Interviewer: The target is the ribonuclease VapC from a Solirubrobacterales bacterium, possibly one domain of it.
Target sequence: MDAVELLSGEAPFIVDTSAWWRFSLLPGELAGLINAAIGNDRLWITPIVRMEILYSARSTSEFIALETELDGFRILRNDRAVTDAAMTAIRELAERSDGYHRVPITDALIAAAAAEHGGVAVLHHDAHFQKLAEVLAFQGIRLPGS
Starting binder, a 92-residue minibinder: MSLEEALERAEEDPEFAEMLEEYLEDFAESIREVYEEAKAETDDPEEIGRALRRHAFKLAVEYAQEYPEFPEDLQEINELLGDFLREFLEEQ

The two are predicted to dock like this:
């Protein structure tokens, strides 16, 4: 499944921070599809994604404004099942070859949240999700761009 | 950029002032429409608030796509929308 197919559907999906910053840069058909998905409440985030987006705020005023908008999205919890799944996934990657476990901790937690919530798709622009999909049951969908 | 900062910039930049006026008028009109639609579907103030906040973000993305001659910093547009949305919600 590619980004056009994901965005044209009706199912919710998790947005990784890497995809979030690219929404305003999308060409043509993808621009319209993402705007419709936002309006139809299909975008979910995790506490990790929320924190990463807020980290980019350069002032208190920016932080509060961005926080207000982020409160419009549903948040998938980062509970014990998610953290346990992320730790197991990293162990399984380490068992495959030397250094294969070296993925960002935040990506591992986001992918684990997807897996623990019925395999909800993750929209991203970060190749680490392809590796994480080898050991966690979710589908990573790459948002194209340069 | 806060609404106050945007208004100060508009005093010195007529092209920005024109863009800002159009943006805020479209935003206010759209937010009121979304508010009335959400109220027709639910009595839950949290769900109404979520709908308004999602729509505010959607508008920010649309404006960044449509106005390439202005800053593409999504955070600046989101700041303007966040300030306006807080004022609207306080009036409700």
């Amino acid at each position: 499944m590619d980004a056009v197919e994901l965005l044209s559907g009706e199912a919710p999906f998790i947005v990784d921070t890497s995809a979030w910053w690219r929404f305003s840069l999308l060409p043509g058909e993808l621009a319209g599809l993402i705007n419709a998905a936002i309006g139809n409440d299909r975008l979910w985030i995790t506490p990790i994604v929320r924190m990463e987006i807020l980290y980019s705020a350069r002032s208190t005023s920016e932080f509060i404004a961005l926080e207000t908008e982020l409160d419009g999205f549903r948040i998938l919890r980062n509970d014990r099942a998610v953290t346990d799944a992320a730790m197991t996934a990293i162990r399984e990657l380490a068992e495959r070859s030397d250094g294969y476990h070296r993925v960002p901790i935040t990506d591992a937690l986001i992918a684990a949240a997807a897996a623990e919530h019925g395999g909800v798709a993750v929209l991203h622009h970060d190749a680490h999700f392809q590796k994480l999909a080898e050991v966690l049951a979710f589908q990573g969908i790459r948002l194209p761009g340069s | 950029m806060s609404l106050e900062e945007a208004l100060e910039r508009a005093e010195e930049d007529p092209e920005f002032a024109e863009m800002l006026e159009e943006y805020l008028e479209d935003f206010a009109e759209s937010i009121r429409e979304v508010y009335e639609e959400a109220k027709a579907e639910t009595d839950d103030p949290e769900e109404i608030g979520r709908a308004l906040r999602r729509h505010a973000f959607k508008l920010a993305v649309e404006y960044a796509q449509e106005y390439p001659e202005f800053p593409e910093d999504l955070q600046e547009i989101n700041e303007l929308l966040g300030d306006f949305l807080r004022e609207f919600l306080e009036e409700q």
Every structure discussed here, and every gain or loss in binding, is computed rather than measured. The first mutant carries K58→E, in the binder's third helix. How does it fare against the starting design?

Designer: Predicted affinity falls sharply, so the starting design remains the working design. There, the binder's K58 lies along a target helix, packed on N35 and I38. With E58, the model finds no placement it can trust, so there are no new contacts to read. The substitution swaps a long, positively charged side chain for a shorter, negative one, and this stretch of the target probably tolerates that poorly.

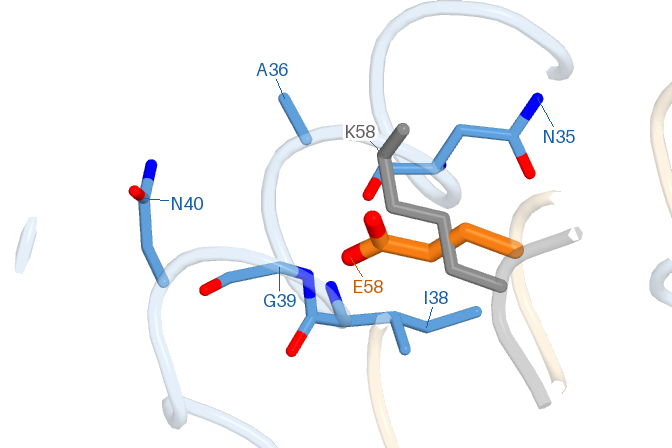
K58→E laid onto the earlier design's pose, with the old side chain gray, the new one orange and the target's residues, including N35 and I38, blue. Here and below, any dashes link polar atoms that lie close in one sampled model; only those that persist from model to model count as bonds in the text.

Interviewer: Next is S2→D, in the loop at the start of the binder. What does the added negative charge do?

Designer: Next to nothing: the mutant is about as likely to bind as the working design, by the model, and it is not carried forward. The binder's S2 only grazes the target's S61, and D2 makes no lasting contact at all. A position this loosely engaged probably has little influence on the interface, whichever of these two residues it holds.

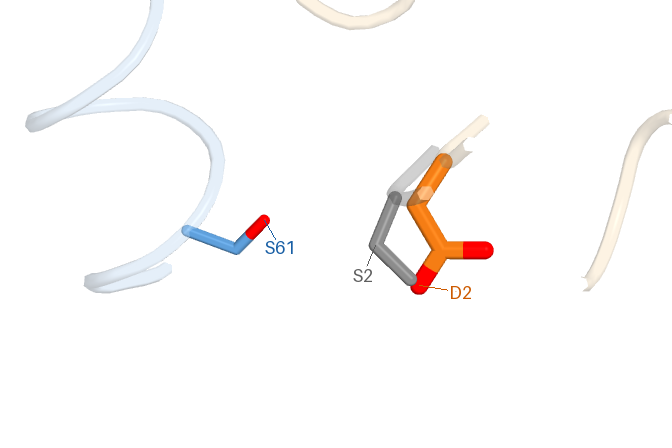
S2→D near the target's S61.

Interviewer: E79→D, in the binder's fourth helix, keeps the negative charge and shortens the side chain. Is that a mild change?

Designer: No, the modelled interaction gets much weaker, and E79 stays. In the working design, E79 hydrogen-bonds to the target's S61 and packs on S61, E62 and A65, despite sitting close to the like charge of the target's E62. For D79 the model gives no dependable placement. Since the charge is unchanged, the likelier problem is length: aspartate is one carbon shorter and may not reach the same surface.

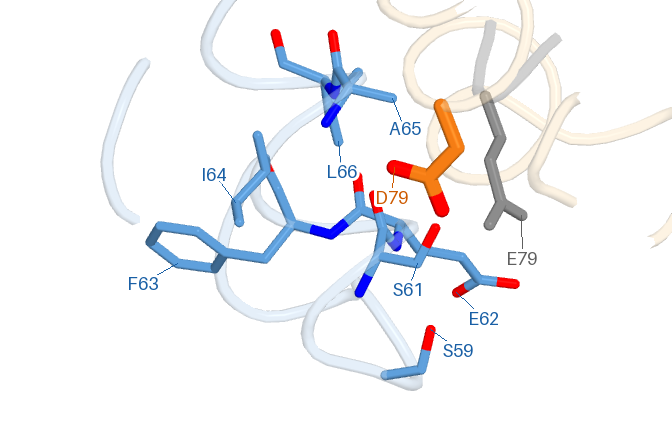
E79→D laid onto the earlier design's pose, with the target's S61, E62 and A65 among the residues drawn.

Interviewer: Also in the fourth helix, Q75→H replaces an amide with an aromatic ring. What happens there?

Designer: This mutant is superior by the score, a plain gain, and it becomes the working design. Q75 had hydrogen bonds to the target's S56, to both its side chain and its backbone. H75 gives those up, packs on the target's W21 and R58, and hydrogen-bonds to the target's E62. Nearby, the binder's E79 loses its packing on A65 but gains a hydrogen bond to the backbone of the target's E62, and the binder's L85 now packs on T68. Histidine's ring probably suits a neighbor like W21 while still offering a polar group to E62.

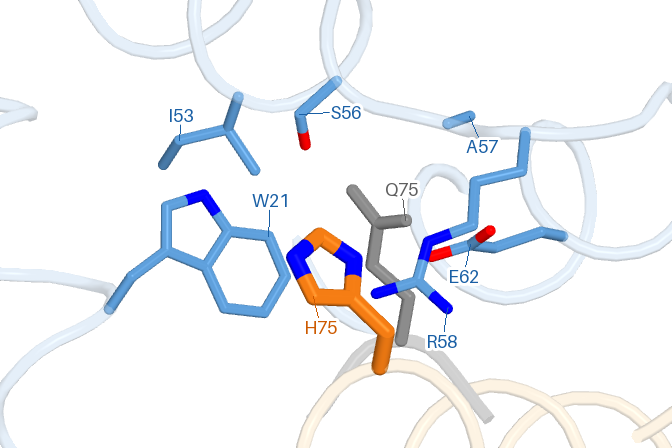
Q75→H beside the target's W21, S56, R58 and E62.

Interviewer: K58 comes up again, this time as K58→Y, on the design that now carries H75. Does an aromatic ring work there?

Designer: It is expected to reduce affinity by a wide margin, so K58 is kept. The lysine now packs on the target's G39 as well as N35 and I38. With Y58, the modelled complex again has no reliable arrangement. Tyrosine is bulky where glutamate is not, yet both fail. What they share is the loss of lysine's positive charge, which may therefore matter here, although no salt bridge is seen at this position.

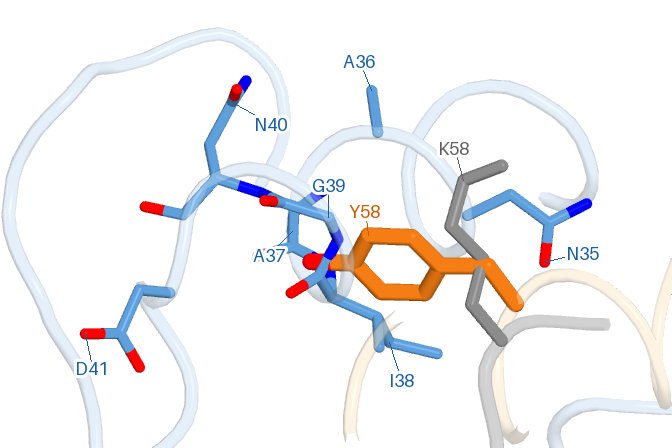
K58→Y laid onto the earlier design's pose, with the target's N35, I38 and G39 among the residues drawn.

Interviewer: H75→N then tests the new histidine with a smaller, polar side chain. Does the gain survive?

Designer: Not in full: predicted affinity falls, and H75 stays. N75 still packs on the target's W21, adds E62 and L66, and hydrogen-bonds to S56, but it loses the packing on R58 and the hydrogen bond to E62. Some of the third helix's packing slips too, including the binder's K58 on G39. Asparagine and the original glutamine both reach S56 and both score below histidine, so the aromatic ring seems to be worth more here than a bond to that serine.

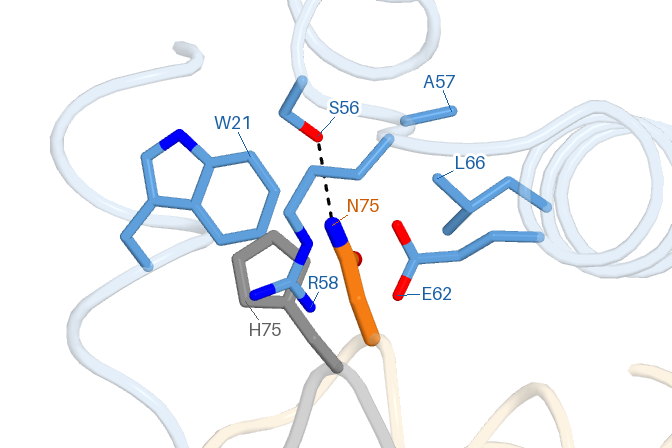
H75→N beside the target's W21, S56, R58, E62 and L66.

Interviewer: L89→I sits near the end of the fourth helix and only changes the shape of a greasy side chain. Does the model notice?

Designer: It does, and the mutant is less likely to bind, by the model, so L89 remains. Yet L89 only brushes the target's T68, and I89 has no steady contact. Elsewhere the changes are mixed: the binder's R54 gains packing on I38 and a hydrogen bond to the backbone of G72, while R53 loses its hydrogen bond to the backbone of T68. These contacts don't explain the drop.

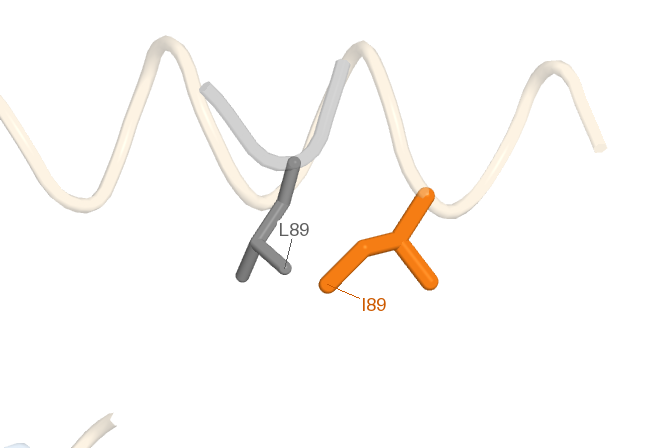
L89→I, with the old binder laid onto the new pose and no target residue close enough to be drawn.

Interviewer: F57→W, in the third helix, trades one aromatic side chain for a larger one. What is the verdict?

Designer: By the score it is far inferior, and F57 is retained. In the working design, the phenylalanine packs on the target's W20, F23, I38, E69 and F73, a largely hydrophobic surrounding. With W57, the model loses any clear placement of the binder. Both residues are aromatic, so size is the probable culprit: the space that holds phenylalanine may be too tight for tryptophan.

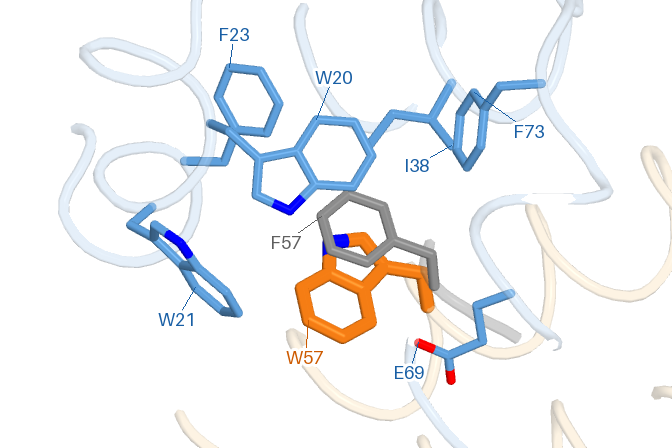
F57→W laid onto the earlier design's pose, with the target's W20, F23, I38, E69 and F73 among the residues drawn.

Interviewer: R86→H is in the fourth helix. Can a histidine stand in for that arginine?

Designer: The modelled interaction gets weaker, so R86 stays. The arginine packs on the target's I64, and H86 has no steady contact with the target. The binder's L74 also loses its packing on W21 and S24, though E79 regains A65. Histidine is shorter than arginine, and probably cannot span the same distance to the target.

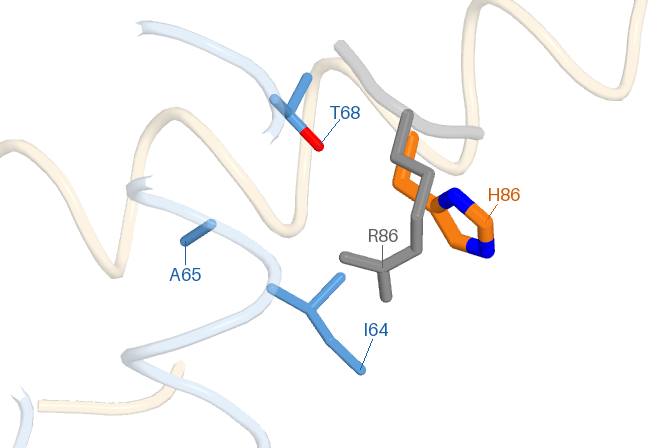
R86→H near the target's I64, A65 and T68.

Interviewer: N78→R, one helical turn along from H75, brings in a long positive side chain. How does it compare?

Designer: Predicted affinity rises by a large margin, and this mutant becomes the working design, now with both H75 and R78. N78 packed on the target's L66 and E69. R78 leaves L66 but keeps E69 and forms a salt bridge with it. In the third helix, R54 gains a hydrogen bond to the backbone of G72, while R53 loses one to the backbone of T68. The new pairing of opposite charges is the most likely source of the gain.

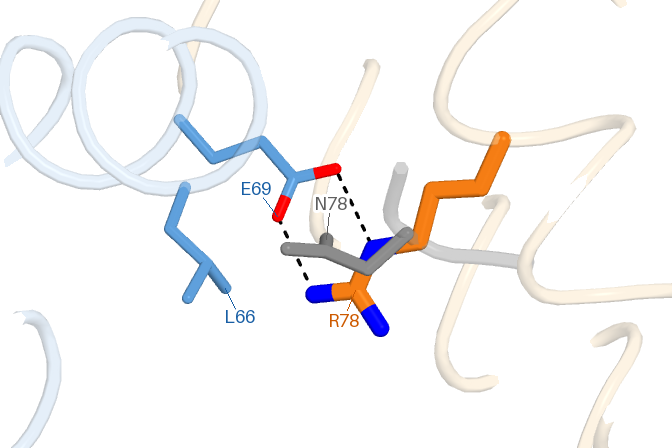
N78→R beside the target's L66 and E69.

Interviewer: I77→L is right next door. Does it matter which of these two hydrophobic residues is there?

Designer: Hardly: the score is essentially unchanged, and the working design keeps I77. Neither side chain has a steady contact with the target. The two are alike in size and greasiness, which fits so small an effect.

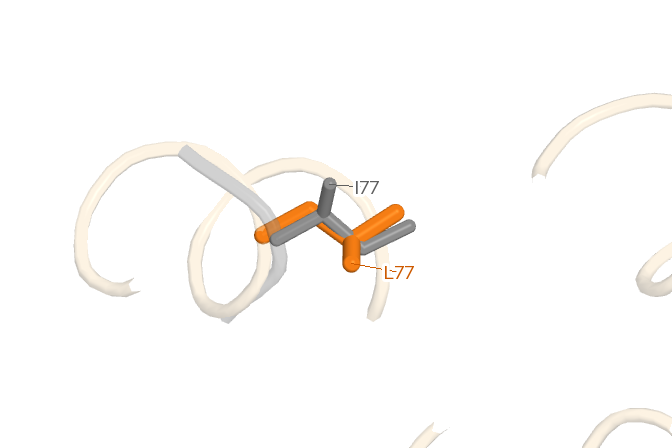
I77→L, with no target residue close enough to be drawn.

Interviewer: G82→A adds a single methyl group to the fourth helix. What does that do?

Designer: It is expected to reduce affinity, and G82 is kept. The glycine has no steady contact, whereas A82 packs on the target's A65 and T68. At the same time, the binder's R86 loses its hydrogen bond to T68. The extra methyl may take up room that the arginine needs, so a new contact is no gain if it costs a better one.

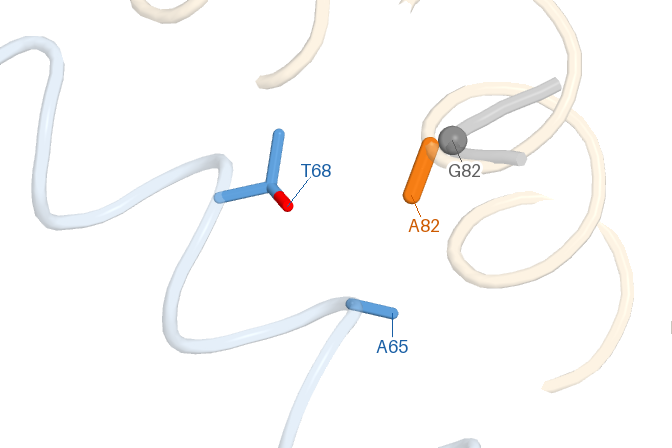
G82→A beside the target's A65 and T68.

Interviewer: E62→P places a proline within the third helix. What follows?

Designer: A steep fall in predicted affinity, so the binder's E62 stays. It packs on the target's N35, and P62 does not. Neighbors suffer as well: V61 lets go of the target's F23, Q65 loses its hydrogen bond to that residue's backbone, and K58 loses G39. R53 picks up contacts with T68 and E69, but they don't make up for it. Proline disrupts helices, so the damage probably comes from disturbing the helix more than from losing one side chain.

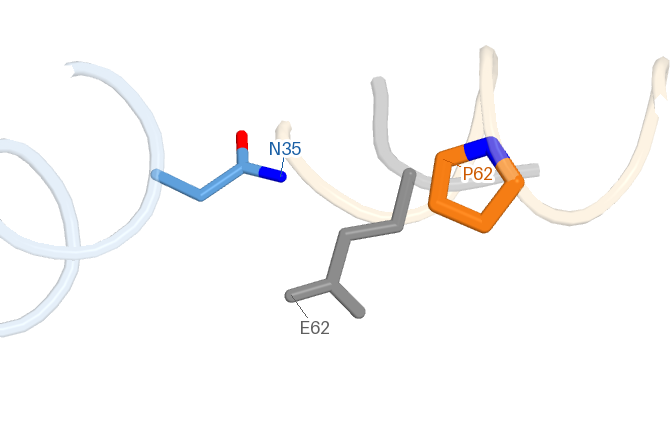
E62→P near the target's N35.

Interviewer: R86 returns as R86→K, which keeps the positive charge. Is that enough?

Designer: No, this mutant is inferior by the score, and R86 remains. The arginine packs on the target's I64 and hydrogen-bonds to T68. K86 merely skims I64 and has no bond to T68. Positive charge alone therefore seems insufficient; arginine's larger, flatter end group, with more hydrogen-bonding capacity, probably serves better.

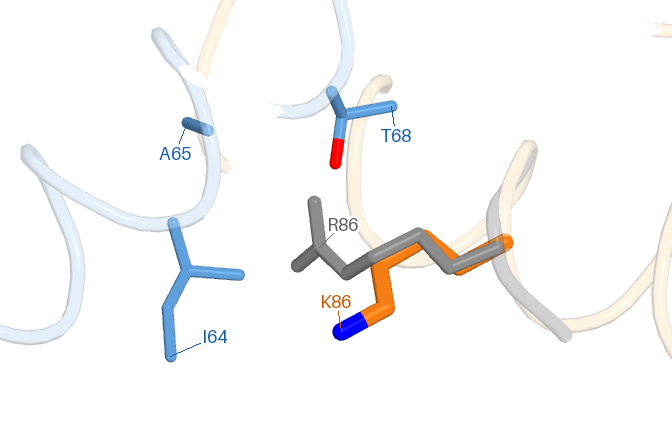
R86→K near the target's I64, A65 and T68.

Interviewer: K39→R, in the second helix, is another swap between positive residues. Any effect?

Designer: None to speak of: the model rates the two as about equally likely to bind, and K39 stays. Neither residue steadily touches the target, and the charge is the same, so a flat result is unsurprising.

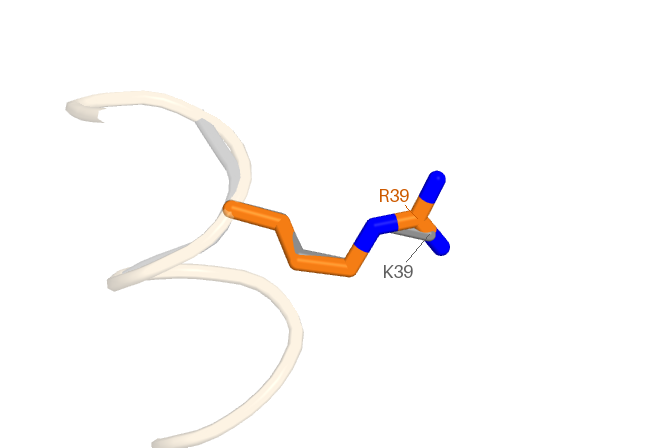
K39→R, with no target residue close enough to be drawn.

Interviewer: R86→Y tries an aromatic side chain at that same fourth-helix position. Does bulk help?

Designer: The modelled interaction becomes much weaker, and R86 is kept again. Y86 has no steady contact, so both the packing on I64 and the hydrogen bond to T68 disappear. The third helix loses ground too, with R54 giving up I38 and the backbone of G72. Tyrosine is large but uncharged, and it doesn't appear to replace what arginine does here.

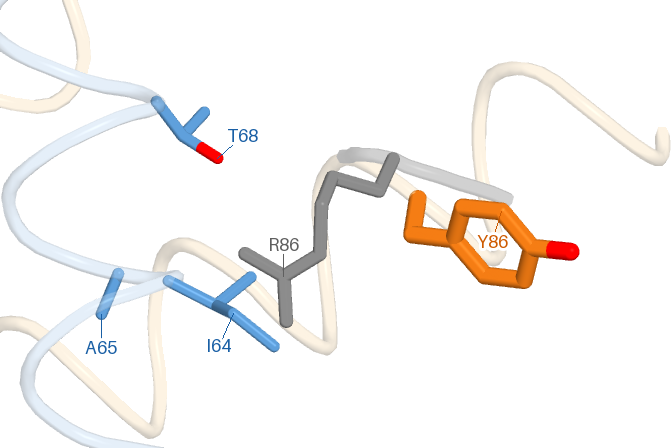
R86→Y near the target's I64, A65 and T68.

Interviewer: And R32→E, a charge reversal in the second helix?

Designer: Predicted affinity falls, so R32 stays. Neither R32 nor E32 has a steady contact with the target, and no other contact changes are seen. The contacts leave this drop unexplained.

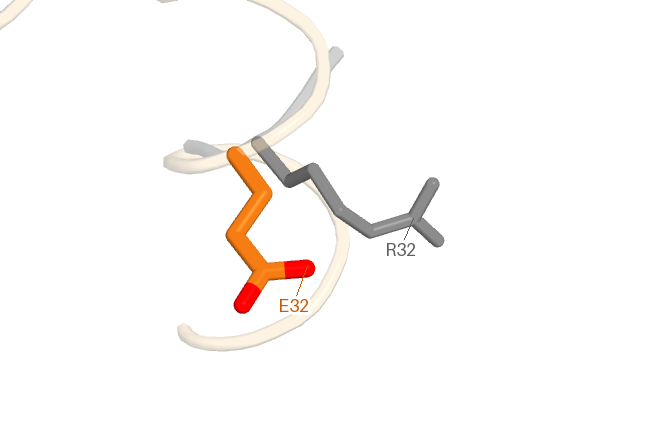
R32→E, with no target residue close enough to be drawn.

Interviewer: That was the last substitution. Which design stands at the end?

Designer: The one carrying Q75→H and N78→R. Its predicted affinity is far above that of the starting design, and its modelled interface is well defined.
Final binder sequence: MSLEEALERAEEDPEFAEMLEEYLEDFAESIREVYEEAKAETDDPEEIGRALRRHAFKLAVEYAQEYPEFPEDLHEIRELLGDFLREFLEEQ

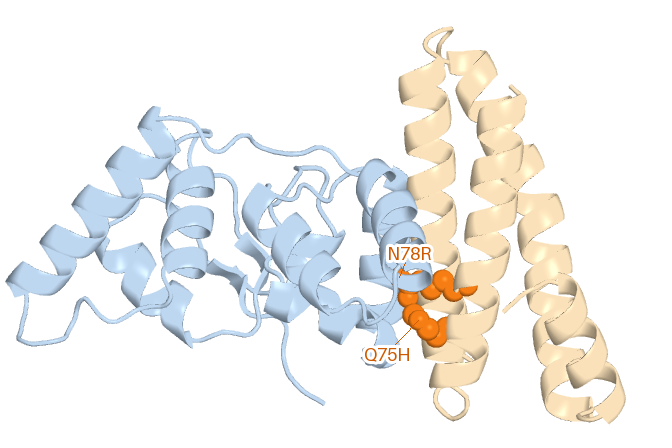
The whole final complex, target pale blue and binder pale orange, with the substituted side chains H75 and R78 as orange spheres.

Interviewer: So what does this target want from a binder?

Designer: The predictions favor two binder helices, the third and fourth, each with its own job. On the third, F57 fills a mostly hydrophobic site formed by the target's W20, F23, I38 and F73; keep phenylalanine there, since tryptophan fares far worse. K58, beside N35 and I38, should stay lysine, as neither glutamate nor tyrosine is tolerated. R50 and R54 form salt bridges with the target's D41, and E47 forms one with R74. Those three were never varied, so their importance is inferred from contacts alone. Avoid proline at 62.

On the fourth helix, position 78 favors a long positive side chain that can pair with the target's E69. Position 75 favors histidine over glutamine or asparagine, though its contacts shift between models, so the reason is less certain. Position 79 needs glutamate's full length near S61, and position 86 needs arginine, since lysine, histidine and tyrosine all lose its hold on I64 and T68. Leave glycine at 82, where even a methyl group is predicted to cost affinity.

Away from the interface, S2→D, K39→R and I77→L change little. That is no license to alter everything there: L89→I and R32→E both lower the score without a clear cause in the contacts.